Antibody Fv substitutions against an AsnC/Lrp ligand binding domain protein

The target is a bacterial transcription regulator AsnC/Lrp ligand binding domain-containing protein.

Target sequence: MNVAFLLLTLDGNTPAQVAREARNLPGVSEVYATLGPYDVVVVARTELSRDIPALADRLRKIHGVAQVVTCVAV

Starting Fv (H: marks the heavy chain and L: the light, each numbered sequentially): VH: EVQLVESGGGLVQPKGSLKLSCAASGFTFSDSTMNWVRQAPGKGLEWVARIRIKFNDYATYYADSVKDRFTISRDDSQSMLYLQMNNLKTEDTAMYYCVRLGREKRSPGVVFAFPYWGQGTLVTVSA VL: DIQMTQSTSSLSASLGDRVTISCRASQDIDRYLNWYQQKPDGTVKVLIYYASRLQSGVPSRFSGSGSGTDYSLTISNLEQEDIATYFCQQTFSFPPTFGGGTKLEIK

Predicted structure:
């Protein structure tokens, strides 16, 4: 099981709406609105490691997502 | 100081075309999501179009009332926002505002508003 | 799209009064609601974001409240410079939509 934290910054959509769309994506287990340098953190749990960069690409396409930074847990 | 200056408004006949411009200064234009908002005479405010930044492939969004007739675009090197308006209708008569999306970050998370507006440019569509 | 309704289109009050302007959303917008002031010359500025947070530089006599579908803007100790039209706006669901406006006049 692969675990990653995908750190999002937003540019004109709410954390609630981004979270709704993100939760529909395969591998997403939790979504949090955050303070500090990022606006949303997505926790992903996938069976294949290649599914993490695929998820990051899908998150980038959500309306209002400006940046996605991927932190893979080791 | 943030400044947004619209130009290009005027009188045009139905089915005509017009291109609006907005000159931006006092902020990093290339990092900002930009919008057009309009106000018909004696009416309220209506969001018209949005364009995102280069990271998002300059994705664009339109109100249903203008979809397929209006095109929002930007030139980041010149700090310019544009609205190409084609096939104009009398109901498009309005003051058009250039608007920068603003963000504020406090619990429960980031929120958005329109804190930065230009003075507007008037478009009149009349036979 | 979420429709925003300001049932009062114009309002008349005296200097020093406390006035309340109402705004209703067609669905729950979870406090993602902003208030704008449009002066008679057409200039627009934000007063309140996220239902109750005052924008920097806005006088403390302005306040916002509400939740769910029902929101209000309150102006205490009304001043001459408060002559304007006031608009609510939801940012909960794209596209952002505005109320029809409430024109405030001083008698």
């Amino acid at each position: 099981m692969n675990v990653a934290f995908l750190l999002l910054t937003l540019d004109g959509n709410t954390p609630a709406q981004v979270a709704r769309e993100a939760r529909n994506l395969p591998g997403v287990s939790e979504v949090y609105a955050t303070l500090g340098p990022y606006d949303v953190v997505v926790v992903a749990r996938t069976e294949l490691s290649r599914d993490i960069p695929a998820l990051a690409d899908r998150l980038r396409k959500i309306h209002g997502v400006a940046q996605v930074v991927t932190c893979v847990a080791v | 100081e943030v400044q947004l200056v619209e130009s290009g408004g005027g009188l045009v006949q139905p089915k005509g075309s017009l291109k609006l411009s907005c000159a931006a200064s006092g902020f990093t234009f290339s990092d900002s999501t930009m919008n057009w908002v309009r106000q018909a005479p004696g009416k309220g405010l209506e969001w018209v179009a949005r364009i995102r930044i280069k990271f998002n492939d300059y994705a664009t969004y339109y109100a249903d009332s203008v979809k397929d007739r209006f095109t929002i675009s930007r030139d980041d090197s010149q700090s310019m926002l544009y609205l190409q308006m084609n096939n104009l209708k009398t109901e498009d008569t309005a003051m058009y505002y250039c608007v920068r999306l603003g963000r504020e970050k406090r619990s429960p998370g980031v929120v958005f508003a329109f804190p930065y507006w230009g003075q507007g440019t008037l478009v009149t569509v009349s036979a | 799209d979420i429709q925003m309704t300001q049932s009062t289109s114009s309002l008349s009050a005296s200097l020093g009064d406390r006035v309340t302007i109402s705004c209703r959303a067609s669905q729950d917008i979870d406090r993602y609601l902003n208030w704008y002031q449009q002066k008679p010359d057409g200039t627009v500025k934000v007063l309140i974001y996220y239902a109750s947070r005052l924008q920097s530089g806005v006088p403390s006599r302005f306040s916002g409240s509400g939740s769910g579908t029902d929101y209000s803007l309150t102006i205490s100790n009304l001043e001459q410079e408060d002559i304007a039209t006031y608009f609510c706006q939801q940012t909960f669901s794209f596209p952002p939509t505005f109320g029809g406006g409430t024109k405030l006049e001083i008698k």

Every structure and binding outcome here is a computed prediction, not a measurement.

Swapped into the starting design, H:R52F leaves predicted binding about the same. The CDR-H2 arginine forms a salt bridge with target D11, packs against G64 and hydrogen bonds to the V65 backbone. Phenylalanine gives up the polar contacts but rests on H63 and G64, while H:R50 gains a hydrogen bond to H63. These gains may offset the losses. The starting design remains the incumbent.

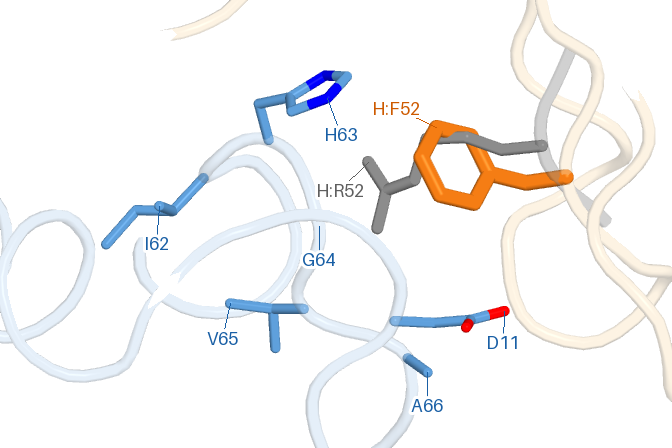
H:R52F near target D11 and H63 to V65, with the old side chain gray, the new one orange and target residues blue. The close-ups each come from a single predicted structure, whose polar contacts are dashed; the text follows the consensus of the predictions, so the two can differ.

H:T33V with H:F55L: predicted binding improves over the incumbent. In CDR-H1, a hydrogen bond to target D11 gives way to valine packing against that residue. In CDR-H2, phenylalanine covers target A66 and Q67, whereas leucine leans on Q67. Compact aliphatic groups may fit well here, but neither substitution can be credited separately. Both carry forward.

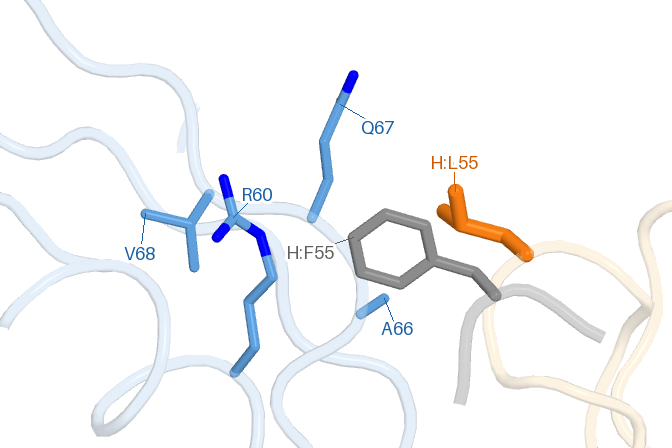
H:F55L beside target A66 and Q67.

Here's the takeaway for H:N56V: predicted binding improves. In the incumbent, this CDR-H2 asparagine packs against target A66 and hydrogen bonds to its backbone. Valine keeps only the packing. A small nonpolar group plausibly suits the alanine and costs less to strip of water than an amide. The substitution is kept.

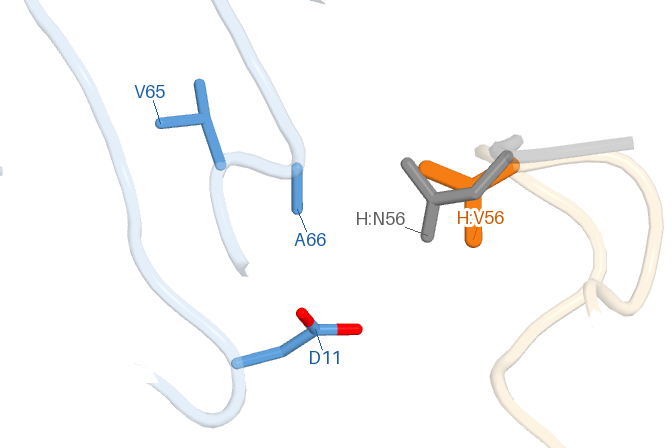
H:N56V near target V65 and A66.

Put into the incumbent, H:R52L is predicted to impair binding severely. The arginine's salt bridge to target D11 and hydrogen bond to the V65 backbone are beyond leucine's chemistry, and the variant cannot be placed reliably on the target. Lost charge is probably not the whole story, since phenylalanine was tolerated. A broad ring may compensate where leucine cannot, though the neighboring residues have also changed since then. Arginine stays.

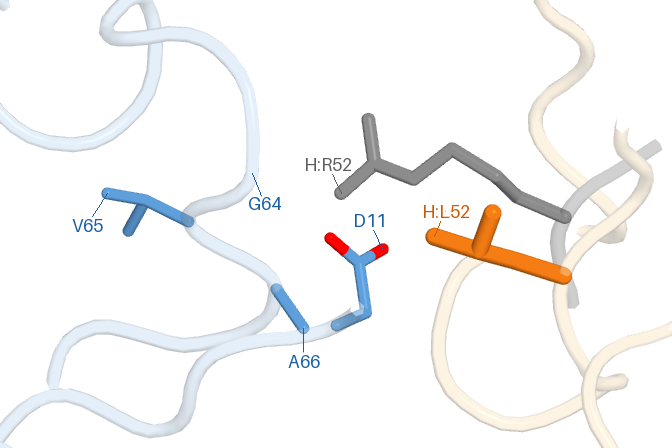
H:R52L with target D11, G64, V65 and A66.

H:A113Y: modelled binding improves over the incumbent. Neither residue at this CDR-H3 position makes lasting contact with the target, so the contacts don't explain the gain. Tyrosine might support the loop around its neighbor H:F112, but that is conjecture. It joins the incumbent.

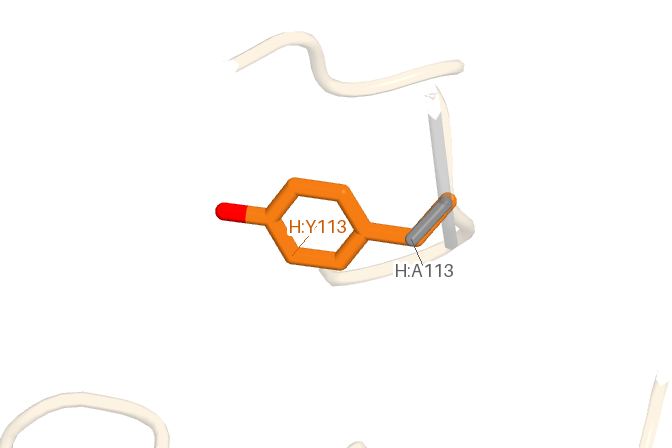
H:A113Y, with no target residue close enough to draw.

The takeaway for H:P108V is that predicted binding holds steady. The CDR-H3 proline only grazes target A33, and valine has no consistent contact. Neither that light touch nor proline's rigidity seems important, and the incumbent is unchanged.

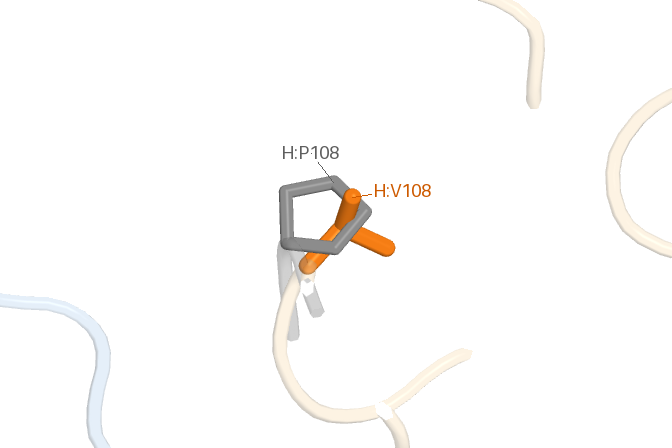
H:P108V, with no target residue near enough to show.

Introduced into the incumbent, H:S32Y makes little difference to computed binding. This CDR-H1 position has no stable target contact with either side chain, so the ring apparently finds nothing to engage. Elsewhere, L:S93 picks up a hydrogen bond to target Q17, without evident benefit. Serine is retained.

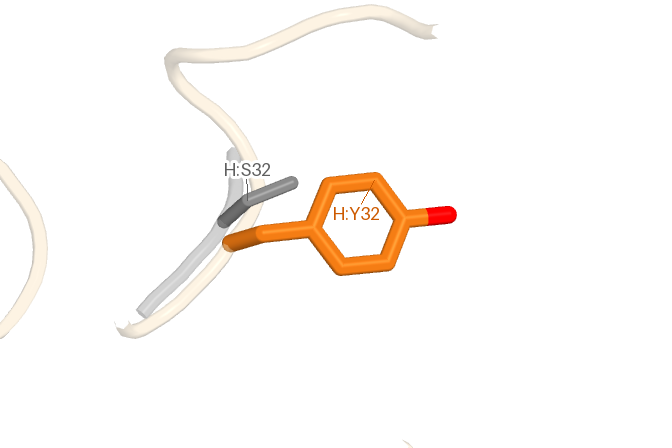
H:S32Y, with no target residue within drawing range.

H:S107G with H:P115D: predicted binding holds steady versus the incumbent. Both lie in CDR-H3. Position 107 brushes target L35 as serine or glycine, and position 115 stays clear of the target as proline or aspartate. The added flexibility and charge seem to fall outside the main interface. Neither is kept.

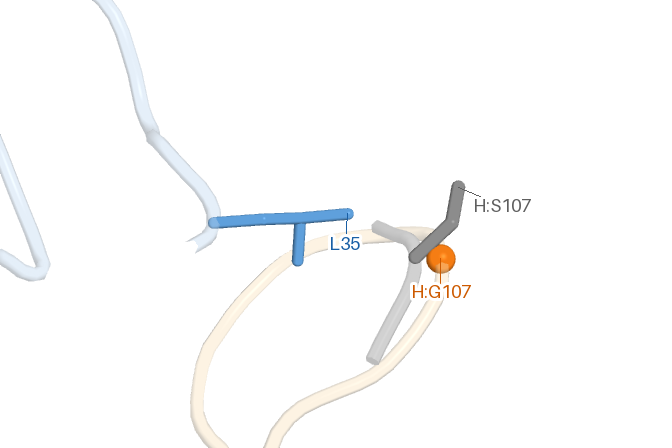
H:S107G next to target L35.

For H:G109F, the upshot is that predicted binding deteriorates. The CDR-H3 glycine just reaches target P15, and phenylalanine packs against it. Aromatic rings often pair well with proline, so the added contact doesn't account for the loss. The loop may need glycine's backbone freedom, or lack room for a ring. Glycine stays.

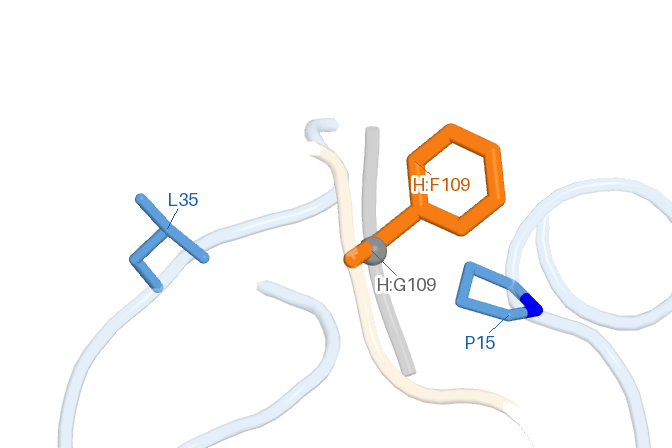
H:G109F near target P15 and L35.

Swapped into the incumbent, H:F112E sharply weakens predicted binding. This CDR-H3 phenylalanine lies across target L10, D11, G12 and N13, and with glutamate no trustworthy binding pose emerges. The likely trouble is losing a broad hydrophobic contact while bringing negative charge close to D11. The substitution is dropped.

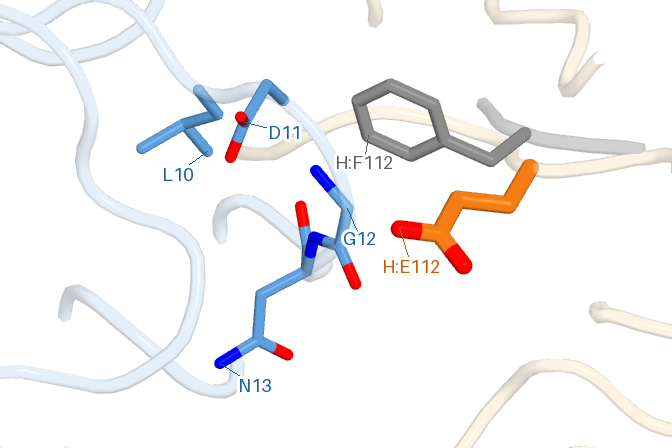
H:F112E, laid onto the earlier design's pose, with target L10, D11, G12 and N13.

H:V56W: computed binding deteriorates versus the incumbent. Valine touches target A66, while tryptophan also reaches T9 and Q67. Its surroundings rearrange: H:V33 loses D11, H:L55 loses A66, and H:R52 shifts its packing from G64 to A66. H:R50 gains a hydrogen bond to the D11 backbone and H:L101 settles against D11, apparently without making up the difference. Since valine beats both asparagine and tryptophan, the site seems to prefer a small hydrophobic group. Valine remains.

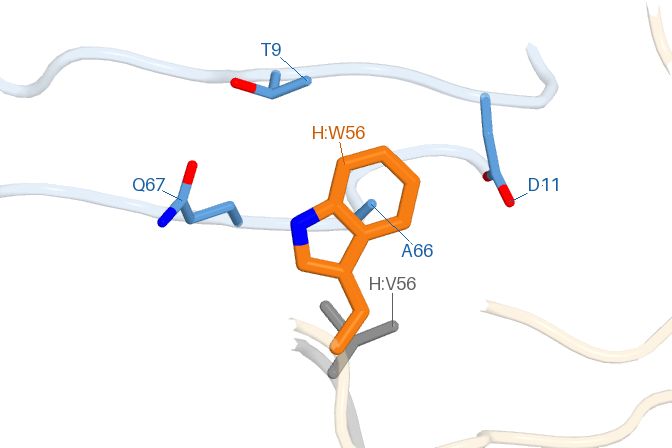
H:V56W near target T9, D11, A66 and Q67, with the old binder laid onto the new pose.

Here's the takeaway for H:S107G alone: predicted binding holds steady. Glycine skims target L35 just as serine does. This agrees with the earlier paired variant and suggests that the serine hydroxyl contributes little. The incumbent stands.

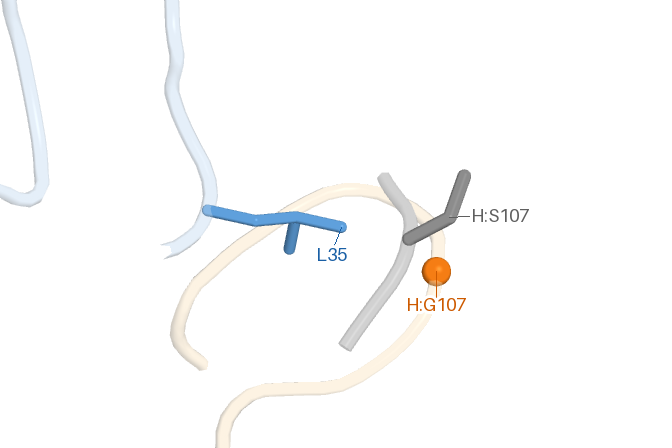
The single substitution H:S107G beside target L35.

Placed in the incumbent, L:S93D has no appreciable effect on predicted binding. Serine and aspartate at this CDR-L3 position both make only glancing contact with target Q17. The charge can probably stay in water at the edge of the interface. It is not carried forward.

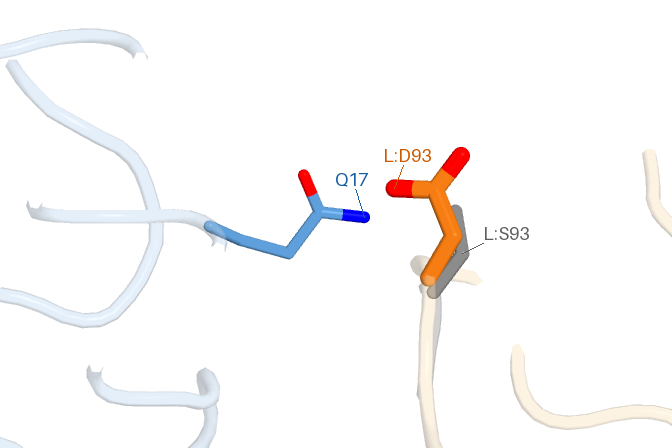
L:S93D next to target Q17.

L:F92Q: modelled binding stays level with the incumbent. The CDR-L3 phenylalanine packs against target Q17, while glutamine lightly touches N13, T14 and Q17. This polar patch evidently accepts an amide about as well as a ring. Phenylalanine stays.

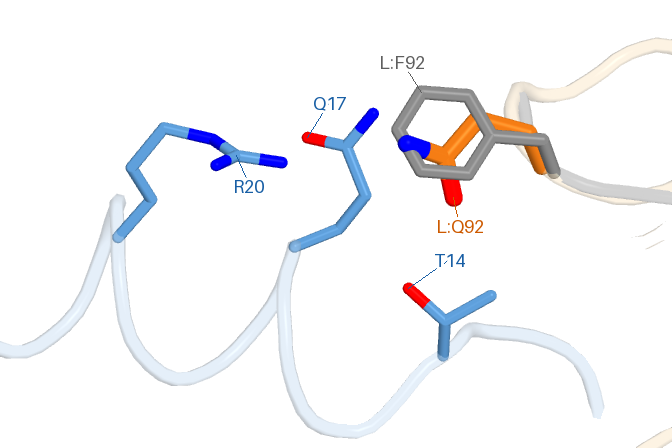
L:F92Q with target T14, Q17 and R20.

For L:F92N with L:F94Y, the takeaway is that predicted binding holds steady. Asparagine trades packing on target Q17 for faint contacts with N13, T14 and Q17, much as glutamine does. At position 94, also in CDR-L3, tyrosine preserves the ring contact with target H63. L:S93 adds a hydrogen bond to Q17. The pair seems to conserve what matters, and neither substitution is adopted.

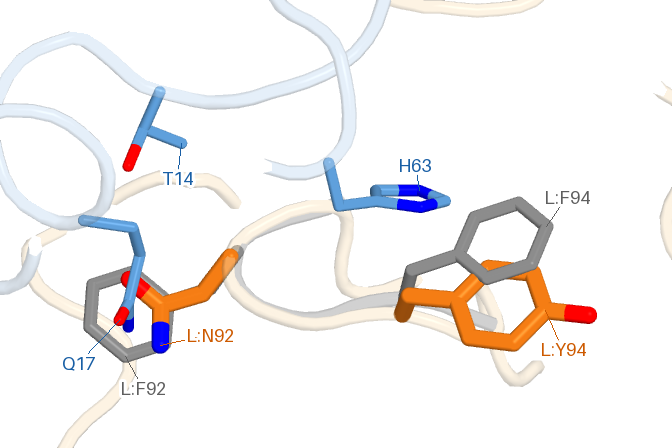
L:F92N and L:F94Y with target T14, Q17 and H63.

Swapped into the incumbent, L:F92Y leaves expected binding essentially unchanged. Tyrosine keeps the packing against target Q17 and adds a hydrogen bond to it through its own backbone. With rings and amides faring alike, this position looks permissive. The incumbent is retained.

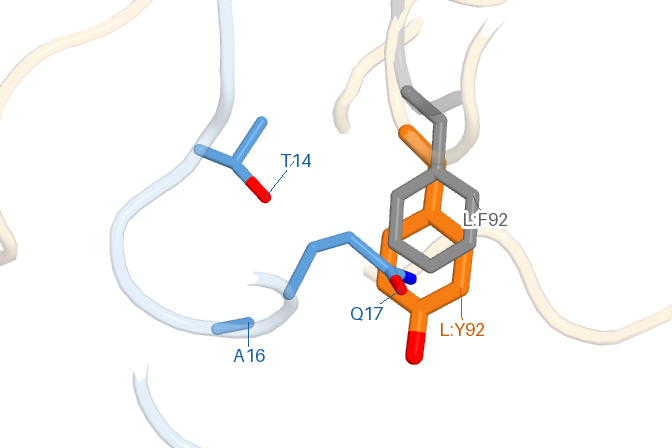
L:F92Y near target T14, A16 and Q17.

H:K105D: predicted binding deteriorates versus the incumbent. The CDR-H3 lysine hydrogen bonds to the backbone of target T34, G36 and Y38, packs against L35 and D39, and forms a salt bridge with D39. Aspartate loses these contacts and puts a like charge near D39. H:R103 gains a hydrogen bond to the target L10 backbone, which apparently cannot compensate. The loop's carbonyls and nearby acid seem suited to a long, positive side chain, and lysine stays.

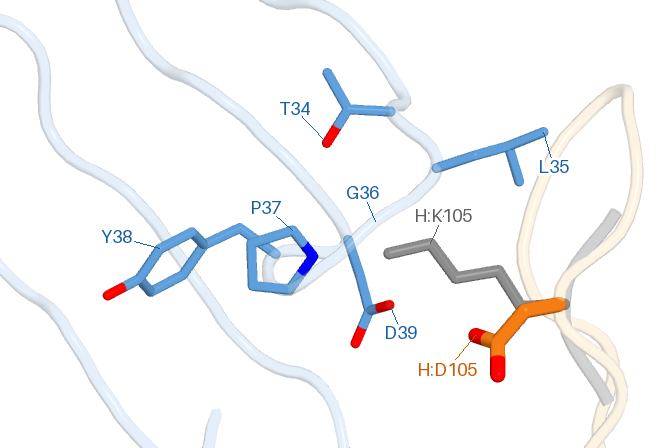
H:K105D beside target T34 through D39.

The best design overall carries H:T33V, H:F55L, H:N56V and H:A113Y. It is predicted to bind far better than the starting Fv, with a confidently modelled interface.

Final sequence: VH: EVQLVESGGGLVQPKGSLKLSCAASGFTFSDSVMNWVRQAPGKGLEWVARIRIKLVDYATYYADSVKDRFTISRDDSQSMLYLQMNNLKTEDTAMYYCVRLGREKRSPGVVFYFPYWGQGTLVTVSA VL: DIQMTQSTSSLSASLGDRVTISCRASQDIDRYLNWYQQKPDGTVKVLIYYASRLQSGVPSRFSGSGSGTDYSLTISNLEQEDIATYFCQQTFSFPPTFGGGTKLEIK

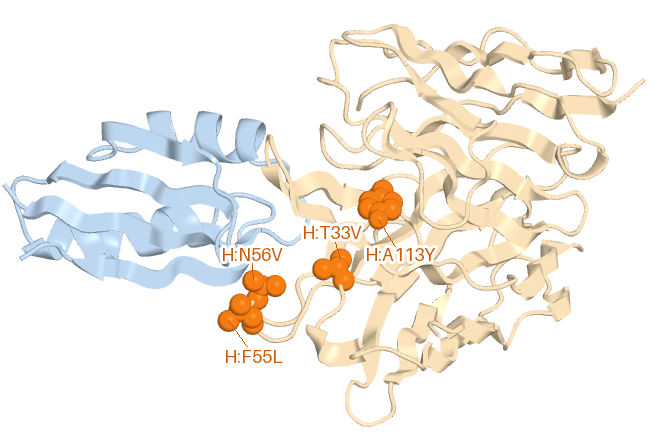
The final complex, with the target pale blue, the binder pale orange and side chains that differ from the start as orange spheres.

The predictions favor a binder that meets the target's acids with positive charge and covers the adjoining surface with well-sized hydrophobic groups. H:R52 pairs with target D11 and holds the V65 backbone, while H:K105 pairs with D39 and grips the loop before it. H:F112 supplies an aromatic face over target L10 to N13. H:R103 at D39, H:V110 against L10, P15 and D39, and H:Y61 at H63 also contribute contacts, though no variant tests them.

Near target A66, the predictions favor a small aliphatic residue at H:56. Valine at H:33 and leucine at H:55 are supported as a pair, and tyrosine at H:113 helps for reasons the contacts don't reveal. The light chain edge around target Q17 tolerates several chemistries without rewarding any, and both rings tried at L:94 rest on H63.

The substitutions they disfavor are acids at H:105 or H:112, leucine at H:52, and bulky rings at H:56 or H:109. Those rings add contact with the target yet lower predicted binding, so fit appears to matter more here than simply touching more surface.